The binding site on this DUF4890 domain-containing protein from Flavobacteriaceae mixes two kinds of chemistry. Flexible methionines, a leucine and a phenylalanine offer nonpolar surface, while lysines and arginines place positive charge beside it. A binder has to cover the former while leaving the latter paired or exposed to water.

Target sequence: MINLAKLGTTLIVLFMGQWAAAQQMDPKKMADNQTQMMTEALILSEEQEEQVAELNLKYSERQAILLNQKGSMFSKMGDMKKIAKEKNAELELVLTAEQMKKYKEEVQPKMRNQMRKRM

Starting minibinder, 93 residues: SDAEDARVARAIFDAAFNAAAERLKRKLQGGEPVDMDDFVDDVKETARRLARQLGADSPEVRRHLEELFRKLERFVGDDPDMALDFLIIMLLA

Here is the predicted structure of the unmutated complex.
């Protein structure tokens, strides 16, 4: 008898790999991952989760547009900083000061490590 | 002209930036620690070397390069973690 648990585990790993790659290129999937990570780490209320999901999608779409534009890598970094500043300003209207601190100090590094693993 | 010198400096800077970014990518893939101050130094050293190799190492081009180096230094110095995040995002693209 084939071990179905081992087959299921292998398929999950393959899908997680493709899901992660699609997430890097698909702004909606990137936004959904960010919202899930923030909800779990910051213990978002239902209302906060809805507002954060909207903001994550809005800014993931703006980032995707910027990355597809022509231009130097350094000039794009400047535009990405502007996008990040605007997003953080809107998140501060939704998150408590404690949640915002935790987002910057704990969640953003986890997002960075997740992206690093895909390199 | 000054406009031409600025364009030459930007082209050299962009090439140096891209080369340093590729070296940073290899460090990340190898699990090596990354220091954003070292990245900035790599860009500066590479740009200066490129200017000399291309015969574009005039005082005017160097002045424009130094302005671009200050912008890079401020950008990275303000938030090194954010600068690294943006580099990783662009290198994955």
């Amino acid at each position: 008898m084939i071990n179905l648990a081992k087959l299921g585990t292998t398929l999950i790993v393959l899908f997680m790999g493709q899901w992660a790659a699609a997430q890097q290129m698909d702004p909606k999937k990137m936004a959904d991952n960010q919202t899930q990570m923030m909800t779990e780490a910051l213990i978002l209320s239902e209302e906060q989760e809805e507002q954060v999901a909207e903001l994550n999608l809005k800014y993931s779409e703006r980032q995707a547009i910027l990355l597809n534009q022509k231009g130097s890598m350094f000039s794009k970094m400047g535009d990405m900083k502007k996008i990040a500043k605007e997003k953080n300003a809107e998140l501060e209207l939704v998150l408590t000061a404690e949640q915002m601190k935790k987002y910057k100090e704990e969640v953003q590094p986890k997002m960075r490590n997740q992206m690093r693993k895909r390199m | 002209s000054d406009a031409e010198d600025a364009r030459v400096a930007r082209a050299i800077f962009d090439a140096a930036f891209n080369a340093a970014a590729e070296r940073l990518k290899r460090k990340l893939q190898g699990g090596e620690p990354v220091d954003m101050d070292d990245f900035v130094d790599d860009v500066k050293e590479t740009a200066r070397r490129l200017a000399r190799q291309l015969g574009a190492d005039s005082p005017e081009v160097r002045r424009h390069l130094e302005e671009l180096f200050r912008k890079l230094e401020r950008f990275v110095g303000d938030d090194p973690d954010m600068a690294l995040d943006f580099l990783i995002i662009m290198l994955l693209a």

All structures and effects on binding described here come from computation, and none from experiment. Each candidate is made from the incumbent, the best design so far, and compared with it.

## Candidate 1: positions 29 and 83

Carrying p.Gln29Met and p.Ala83Leu, the binder is predicted to attach far less firmly. Met29 still touches target Met119 but cannot make glutamine's hydrogen bond to its backbone. Leu83 reaches target Met77, which alanine only grazes, while binder Leu87 loses that contact. Either the missing bond or crowding near Met77 could be responsible, and neither mutation is kept.

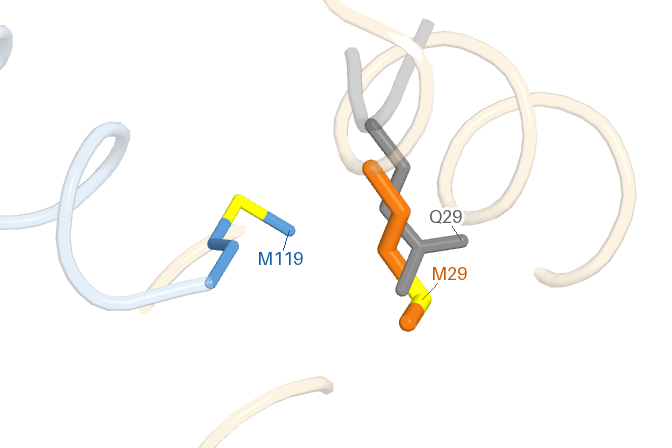
p.Gln29Met beside target Met119, with the old side chain gray, the new one orange and the target blue. These views use one predicted model apiece and draw its polar contacts as dashes; only those that persist from model to model count as bonds in the text.

## Candidate 2: position 88

For predicted binding, p.Ile88Asp is very harmful and is discarded. Ile88, in binder helix 4, lies against target Arg112, Met115, Arg116 and Met119. Aspartate exchanges all of this for a salt bridge to Arg116. The charge pair apparently cannot repay the lost nonpolar packing, even among arginines.

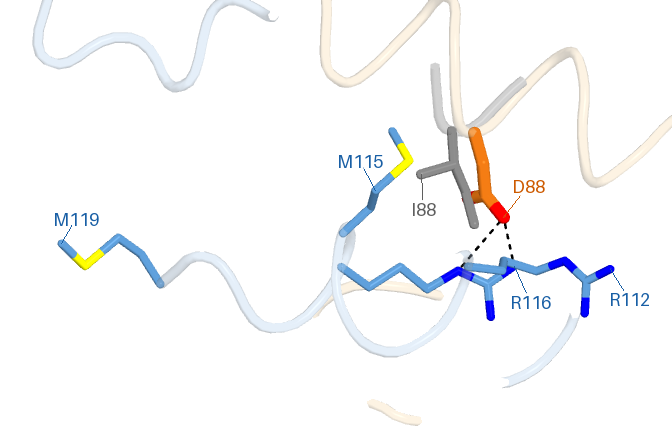
p.Ile88Asp with target Arg112, Met115, Arg116 and Met119.

## Candidate 3: position 87

Next to the incumbent, the p.Leu87Tyr variant is expected to bind far worse and is dropped. Leucine in this helix 4 position touches target Met77, whereas tyrosine meets Met73. Binder Lys25 and Leu92 also lose target Met119, suggesting that the larger ring disturbs the fit beyond its own neighbors.

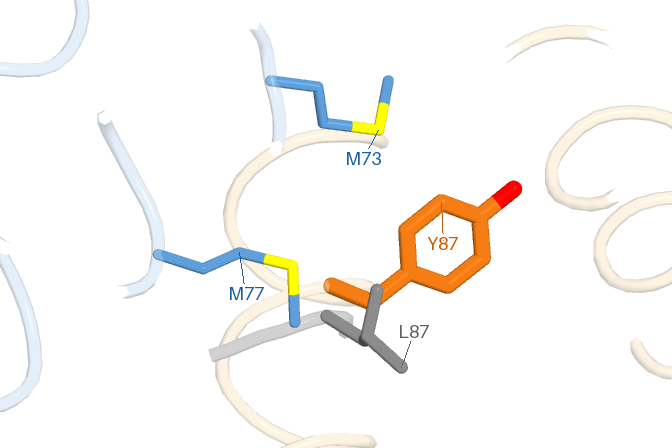
p.Leu87Tyr with target Met73 and Met77.

## Candidate 4: position 92

The binder with p.Leu92Gln is modelled as a comparable hit to the incumbent, which stays. Leu92, at the end of helix 4, contacts target Met115, Arg118 and Met119. Glutamine gives up Arg118, retains the methionines and hydrogen-bonds to the Met115 backbone, which may offset its weaker nonpolar character.

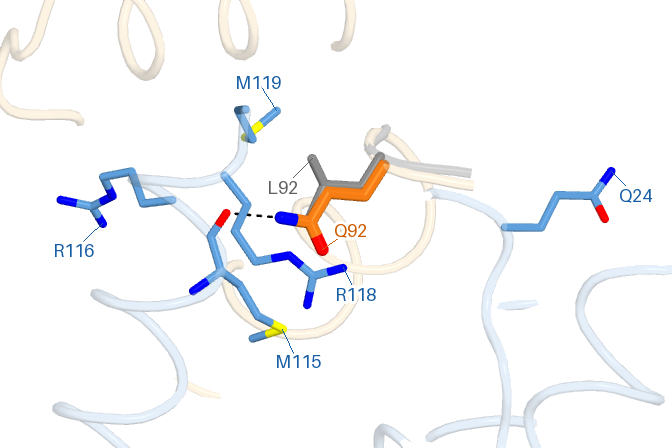
p.Leu92Gln with target Gln24, Met115, Arg116, Arg118 and Met119.

## Candidate 5: positions 81 and 87

With p.Asp81Glu and p.Leu87Trp in helix 4, the binder is computed to attach much less firmly. The longer Glu81 gains a salt bridge to target Arg112. Trp87, like tyrosine, switches from target Met77 to Met73, and binder Lys71 and Phe75 lose target Phe74. Bulk at position 87 is a plausible cause, though not isolated here. Both mutations are discarded.

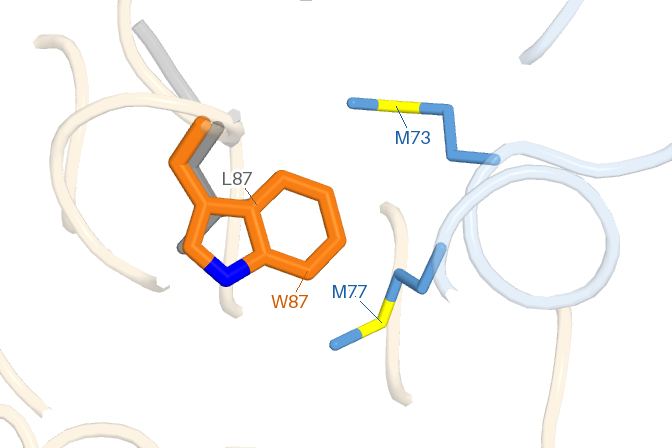
p.Leu87Trp near target Met73 and Met77, with the old binder laid onto the new pose.

## Candidate 6: position 78

For modelled binding, p.Asp78Ser is inconsequential and is not adopted. Asp78 in binder helix 3 forms a salt bridge with target Lys81, which serine scarcely reaches. The pair seems to contribute little, perhaps because water competes well for both charges.

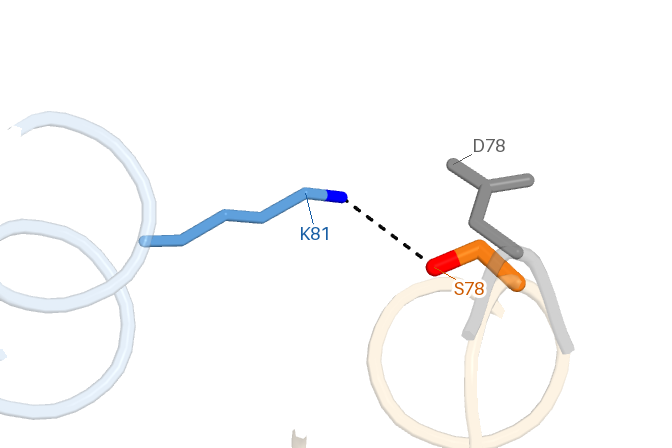
p.Asp78Ser beside target Lys81.

## Candidate 7: positions 28 and 87

Against the incumbent, the variant with p.Leu28Phe and p.Leu87Gln is predicted to bind far worse and is rejected. In helix 1, Phe28 keeps target Arg116 but trades Met119 for Arg112. Polar Gln87 leaves target Met77 and only brushes Arg112. The binder shifts on the target, and its Phe75, Asp78 and Asp85 lose contacts. Either mutation could drive that movement.

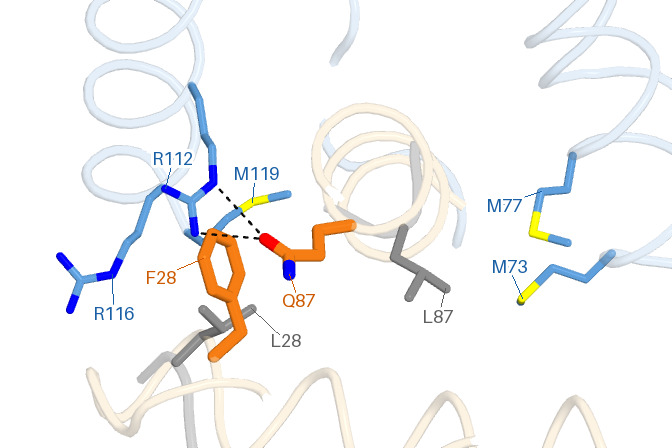
p.Leu28Phe and p.Leu87Gln with target Met73, Met77, Arg112, Arg116 and Met119.

## Candidate 8: position 13

The binder with p.Phe13Ile is a stronger predicted hit and becomes the incumbent. Both side chains rest on target Phe74 from helix 1, but their surroundings differ. Binder Asp14 gains a hydrogen bond to target Ser72, and binder Asn18 meets target Met73. Binder Leu68 replaces Lys71 and Phe75 against target Phe74, while binder Leu87 loses target Met77. The smaller side chain may let helix 1 settle more closely.

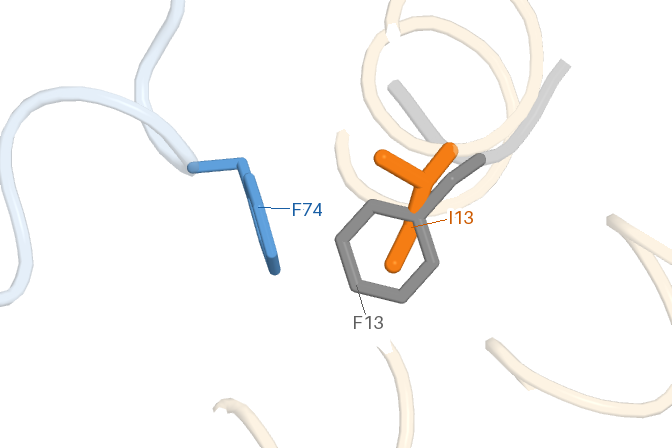
p.Phe13Ile beside target Phe74.

## Candidate 9: position 8

Carrying p.Val8Ala, the binder is expected to attach with about equal firmness. Neither side chain at this helix 1 position makes lasting contact with the target, which fits the neutral result. Valine is retained.

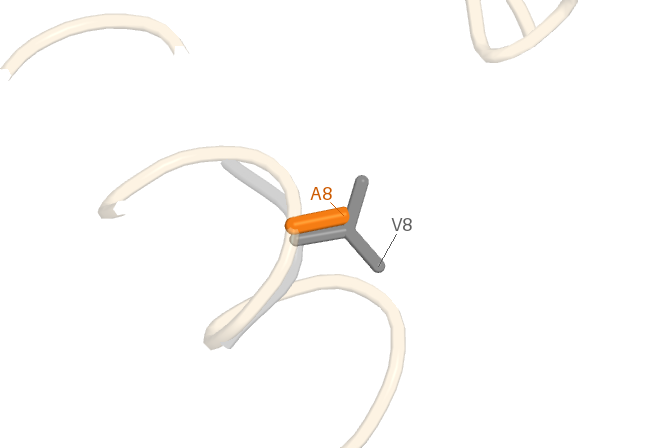
p.Val8Ala, with no target residue near enough to draw.

## Candidate 10: positions 72 and 84

For computed binding, p.Leu72Met with p.Leu84Phe is harmful, and neither is kept. Binder Leu72 in helix 3 rests on target Met77, but methionine only skims Phe74 and Met77. In helix 4, Phe84 contacts target Arg112 as leucine does. Elsewhere, the backbone of binder Glu32 loses a hydrogen bond to target Arg116. The loosening cannot be assigned to either mutation alone.

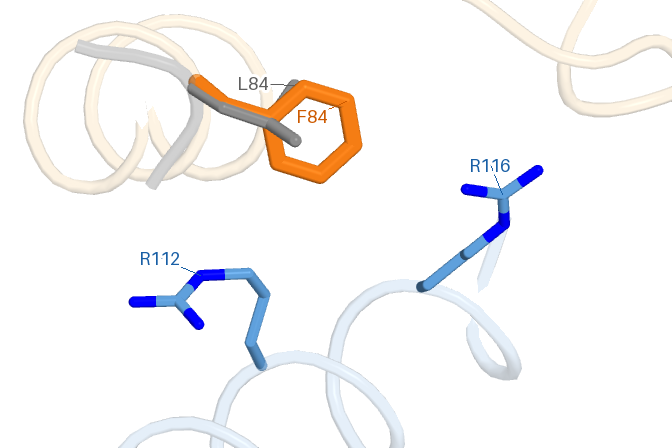
p.Leu84Phe with target Arg112 and Arg116.

## Candidate 11: position 29

Next to the incumbent, the p.Gln29Tyr variant is modelled to bind worse and is dropped. Tyrosine still touches target Met119 but loses the hydrogen bond to its backbone, and binder Lys25 also leaves that residue. Methionine at position 29 lacks the same bond, suggesting that glutamine's amide helps secure this end of the target.

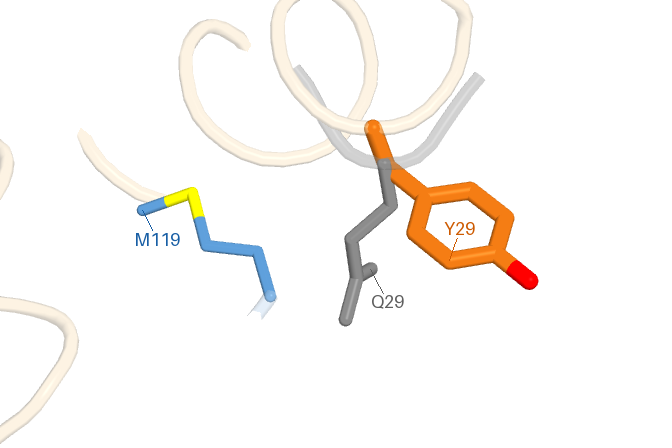
p.Gln29Tyr beside target Met119.

## Candidate 12: position 13

The binder with p.Ile13Val is a comparable hit by prediction, so isoleucine stays. Valine is one carbon smaller yet preserves the contact with target Phe74. A compact, branched nonpolar side chain appears sufficient here.

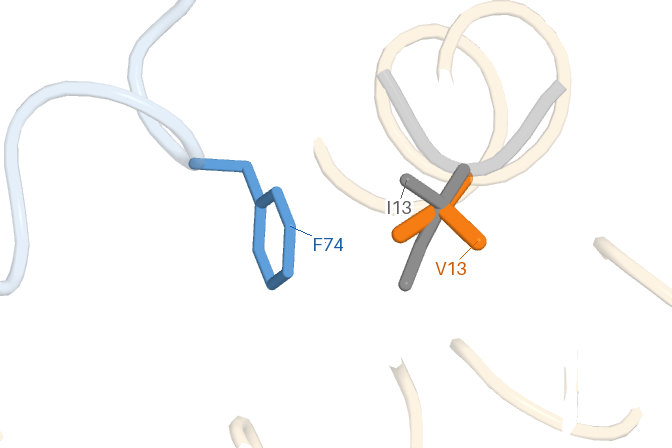
p.Ile13Val beside target Phe74.

## Candidate 13: position 75

With p.Phe75Met in helix 3, the binder is predicted to attach about as firmly as the incumbent, which stands. Phenylalanine contacts target Met77 and Lys81, whereas methionine contacts Phe74 and Met77. A flexible nonpolar chain seems to cover this patch about as well as a ring.

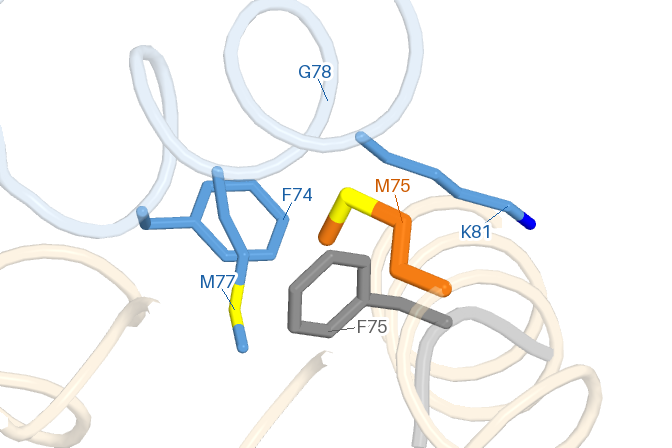
p.Phe75Met with target Phe74, Met77, Gly78 and Lys81.

## Candidate 14: position 17

For expected binding, p.Phe17Lys is severely harmful and is rejected. Phe17 in binder helix 1 spans target Met73, Phe74 and Met77. Lysine retains only Phe74, and binder Asn18 also loses target Met73. The likely cost is reduced packing together with a charge placed against nonpolar surface.

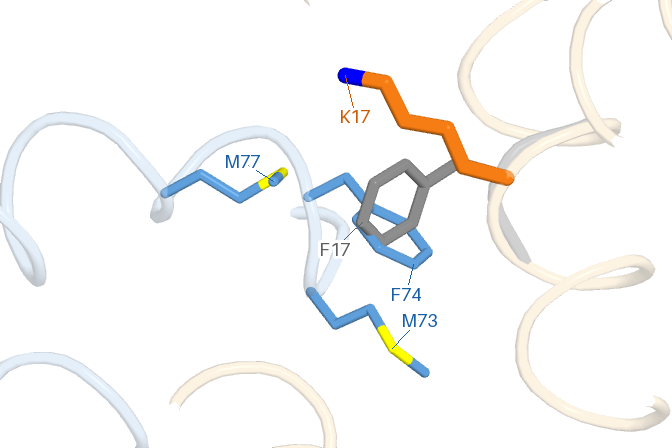
p.Phe17Lys with target Met73, Phe74 and Met77.

## Candidate 15: positions 4 and 89

Compared with the incumbent, the variant with p.Glu4Asp and p.Ile89Leu is computed to bind better, and both mutations are carried forward. Position 4 in helix 1 has no stable target contact in either form. Leu89 in helix 4 keeps target Gln63 and Leu67 and exchanges Met115 for Met30, while binder Met90 gains target Lys76. Leucine's different branching may fit better, although its effect is not isolated.

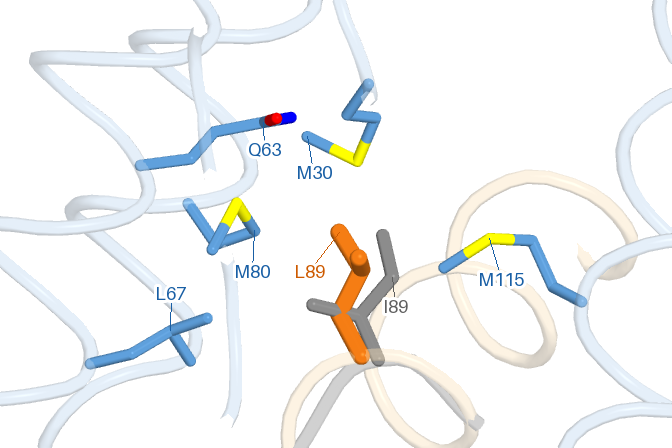
p.Ile89Leu with target Met30, Gln63, Leu67, Met80 and Met115.

## Candidate 16: positions 89 and 90

The binder with p.Leu89Ile and p.Met90Ile is a weaker predicted hit and is set aside. Restored Ile89 returns from target Met30 to Met115. Ile90 holds target Leu67 and Met73 but lacks methionine's contact with Lys76, and binder Asn18 and Ala21 lose target Met73. Branching close to the backbone may suit this stretch of helix 4 poorly, but the two effects are not separated.

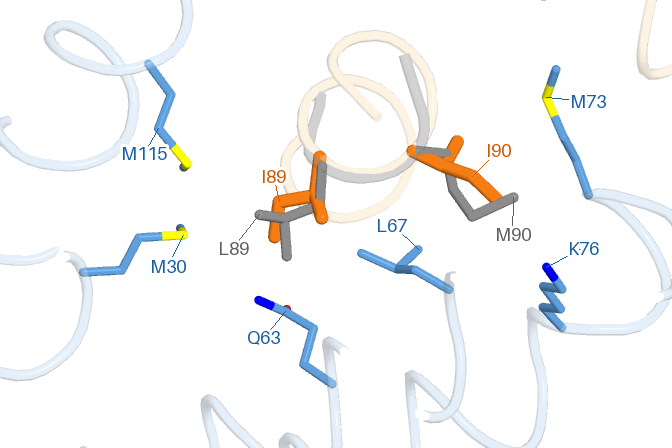
p.Leu89Ile and p.Met90Ile with target Met30, Gln63, Leu67, Met73, Lys76 and Met115.

## Candidate 17: positions 21 and 89

Carrying p.Ala21Tyr and p.Leu89Phe, the binder is expected to attach far less firmly, and neither is kept. Tyr21 in helix 1 touches target Met73, as alanine does. Phe89 trades target Met30 for Met80 and Met115, while binder Lys25, Met90 and Leu92 lose contacts. One or both rings may crowd the interface, though the contacts alone do not explain so large a decline.

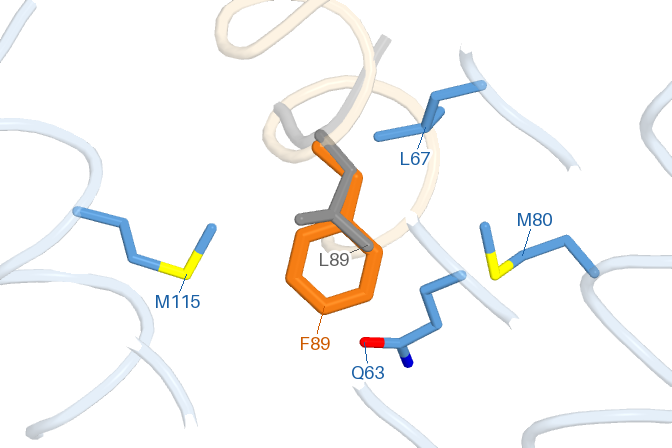
p.Leu89Phe near target Gln63, Leu67, Met80 and Met115, with the old binder laid onto the new pose.

## Candidate 18: position 86

For predicted binding, p.Phe86Asn is beneficial and is adopted. Phe86 in binder helix 4 lies against target Lys76, Met77 and Met80. Asparagine keeps only Met80 but hydrogen-bonds to its backbone. Binder Leu72, Phe75 and Met82 gain target Phe74, Gly78 and Ala84, respectively, although some other contacts lapse. The small amide may supply a directional bond while letting its neighbors repack.

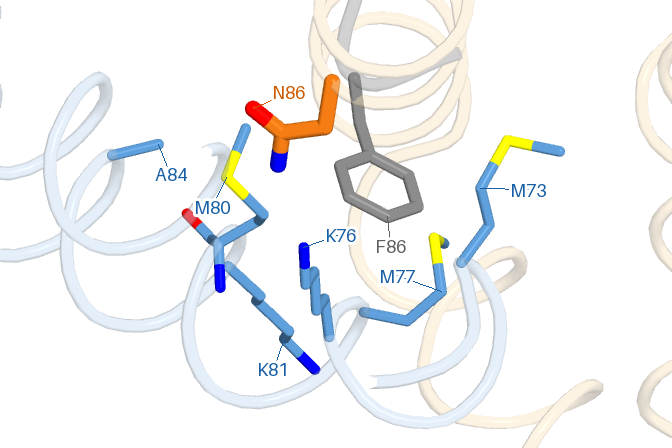
p.Phe86Asn with target Met73, Lys76, Met77, Met80, Lys81 and Ala84.

## Final design

The best design overall is candidate 18, which combines p.Glu4Asp, p.Phe13Ile, p.Phe86Asn and p.Ile89Leu. It is predicted to bind far better than the start, and its interface is modelled with confidence.

Final sequence: SDADDARVARAIIDAAFNAAAERLKRKLQGGEPVDMDDFVDDVKETARRLARQLGADSPEVRRHLEELFRKLERFVGDDPDMALDNLILMLLA

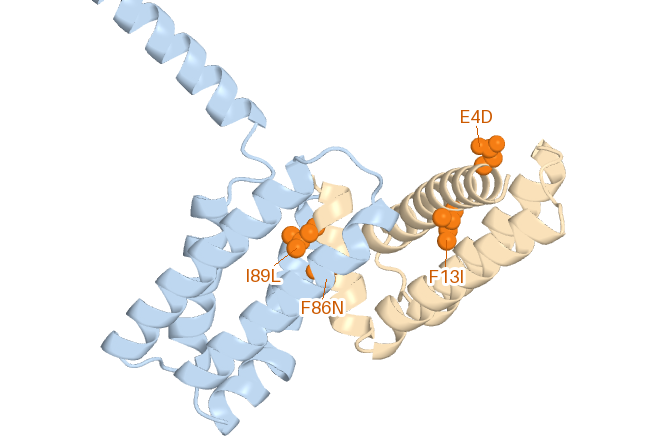
The final complex, with the target pale blue, the binder pale orange and side chains that differ from the start as orange spheres.

## What the predictions favor

Against target Met73, Phe74 and Met77, the predictions favor fitted nonpolar side chains: phenylalanine at binder position 17, the smaller isoleucine or valine at 13, and either phenylalanine or methionine at 75. Along helix 4, they favor nonpolar Ile88 against target Arg112, Met115 and Met119, with leucine retained at binder position 87. Binder Leu89 and Met90 together cover target Leu67, Met80 and nearby methionines, though their support comes from paired mutations.

Polar side chains are favored where they reach the target's backbone, as binder Gln29 does at target Met119 and binder Asn86 at target Met80. Salt bridges appear less decisive. Binder Asp78 is replaceable, and neither candidate that adds a bridge improves, although the bridge from binder Asp85 to target Arg112 is untested.

The predictions argue against lysine at binder position 17, aspartate at 88, a large ring at 87 and loss of the amide at 29. Less certainly, they also disfavor glutamine at 87 and added bulk at 21, 83 or 89.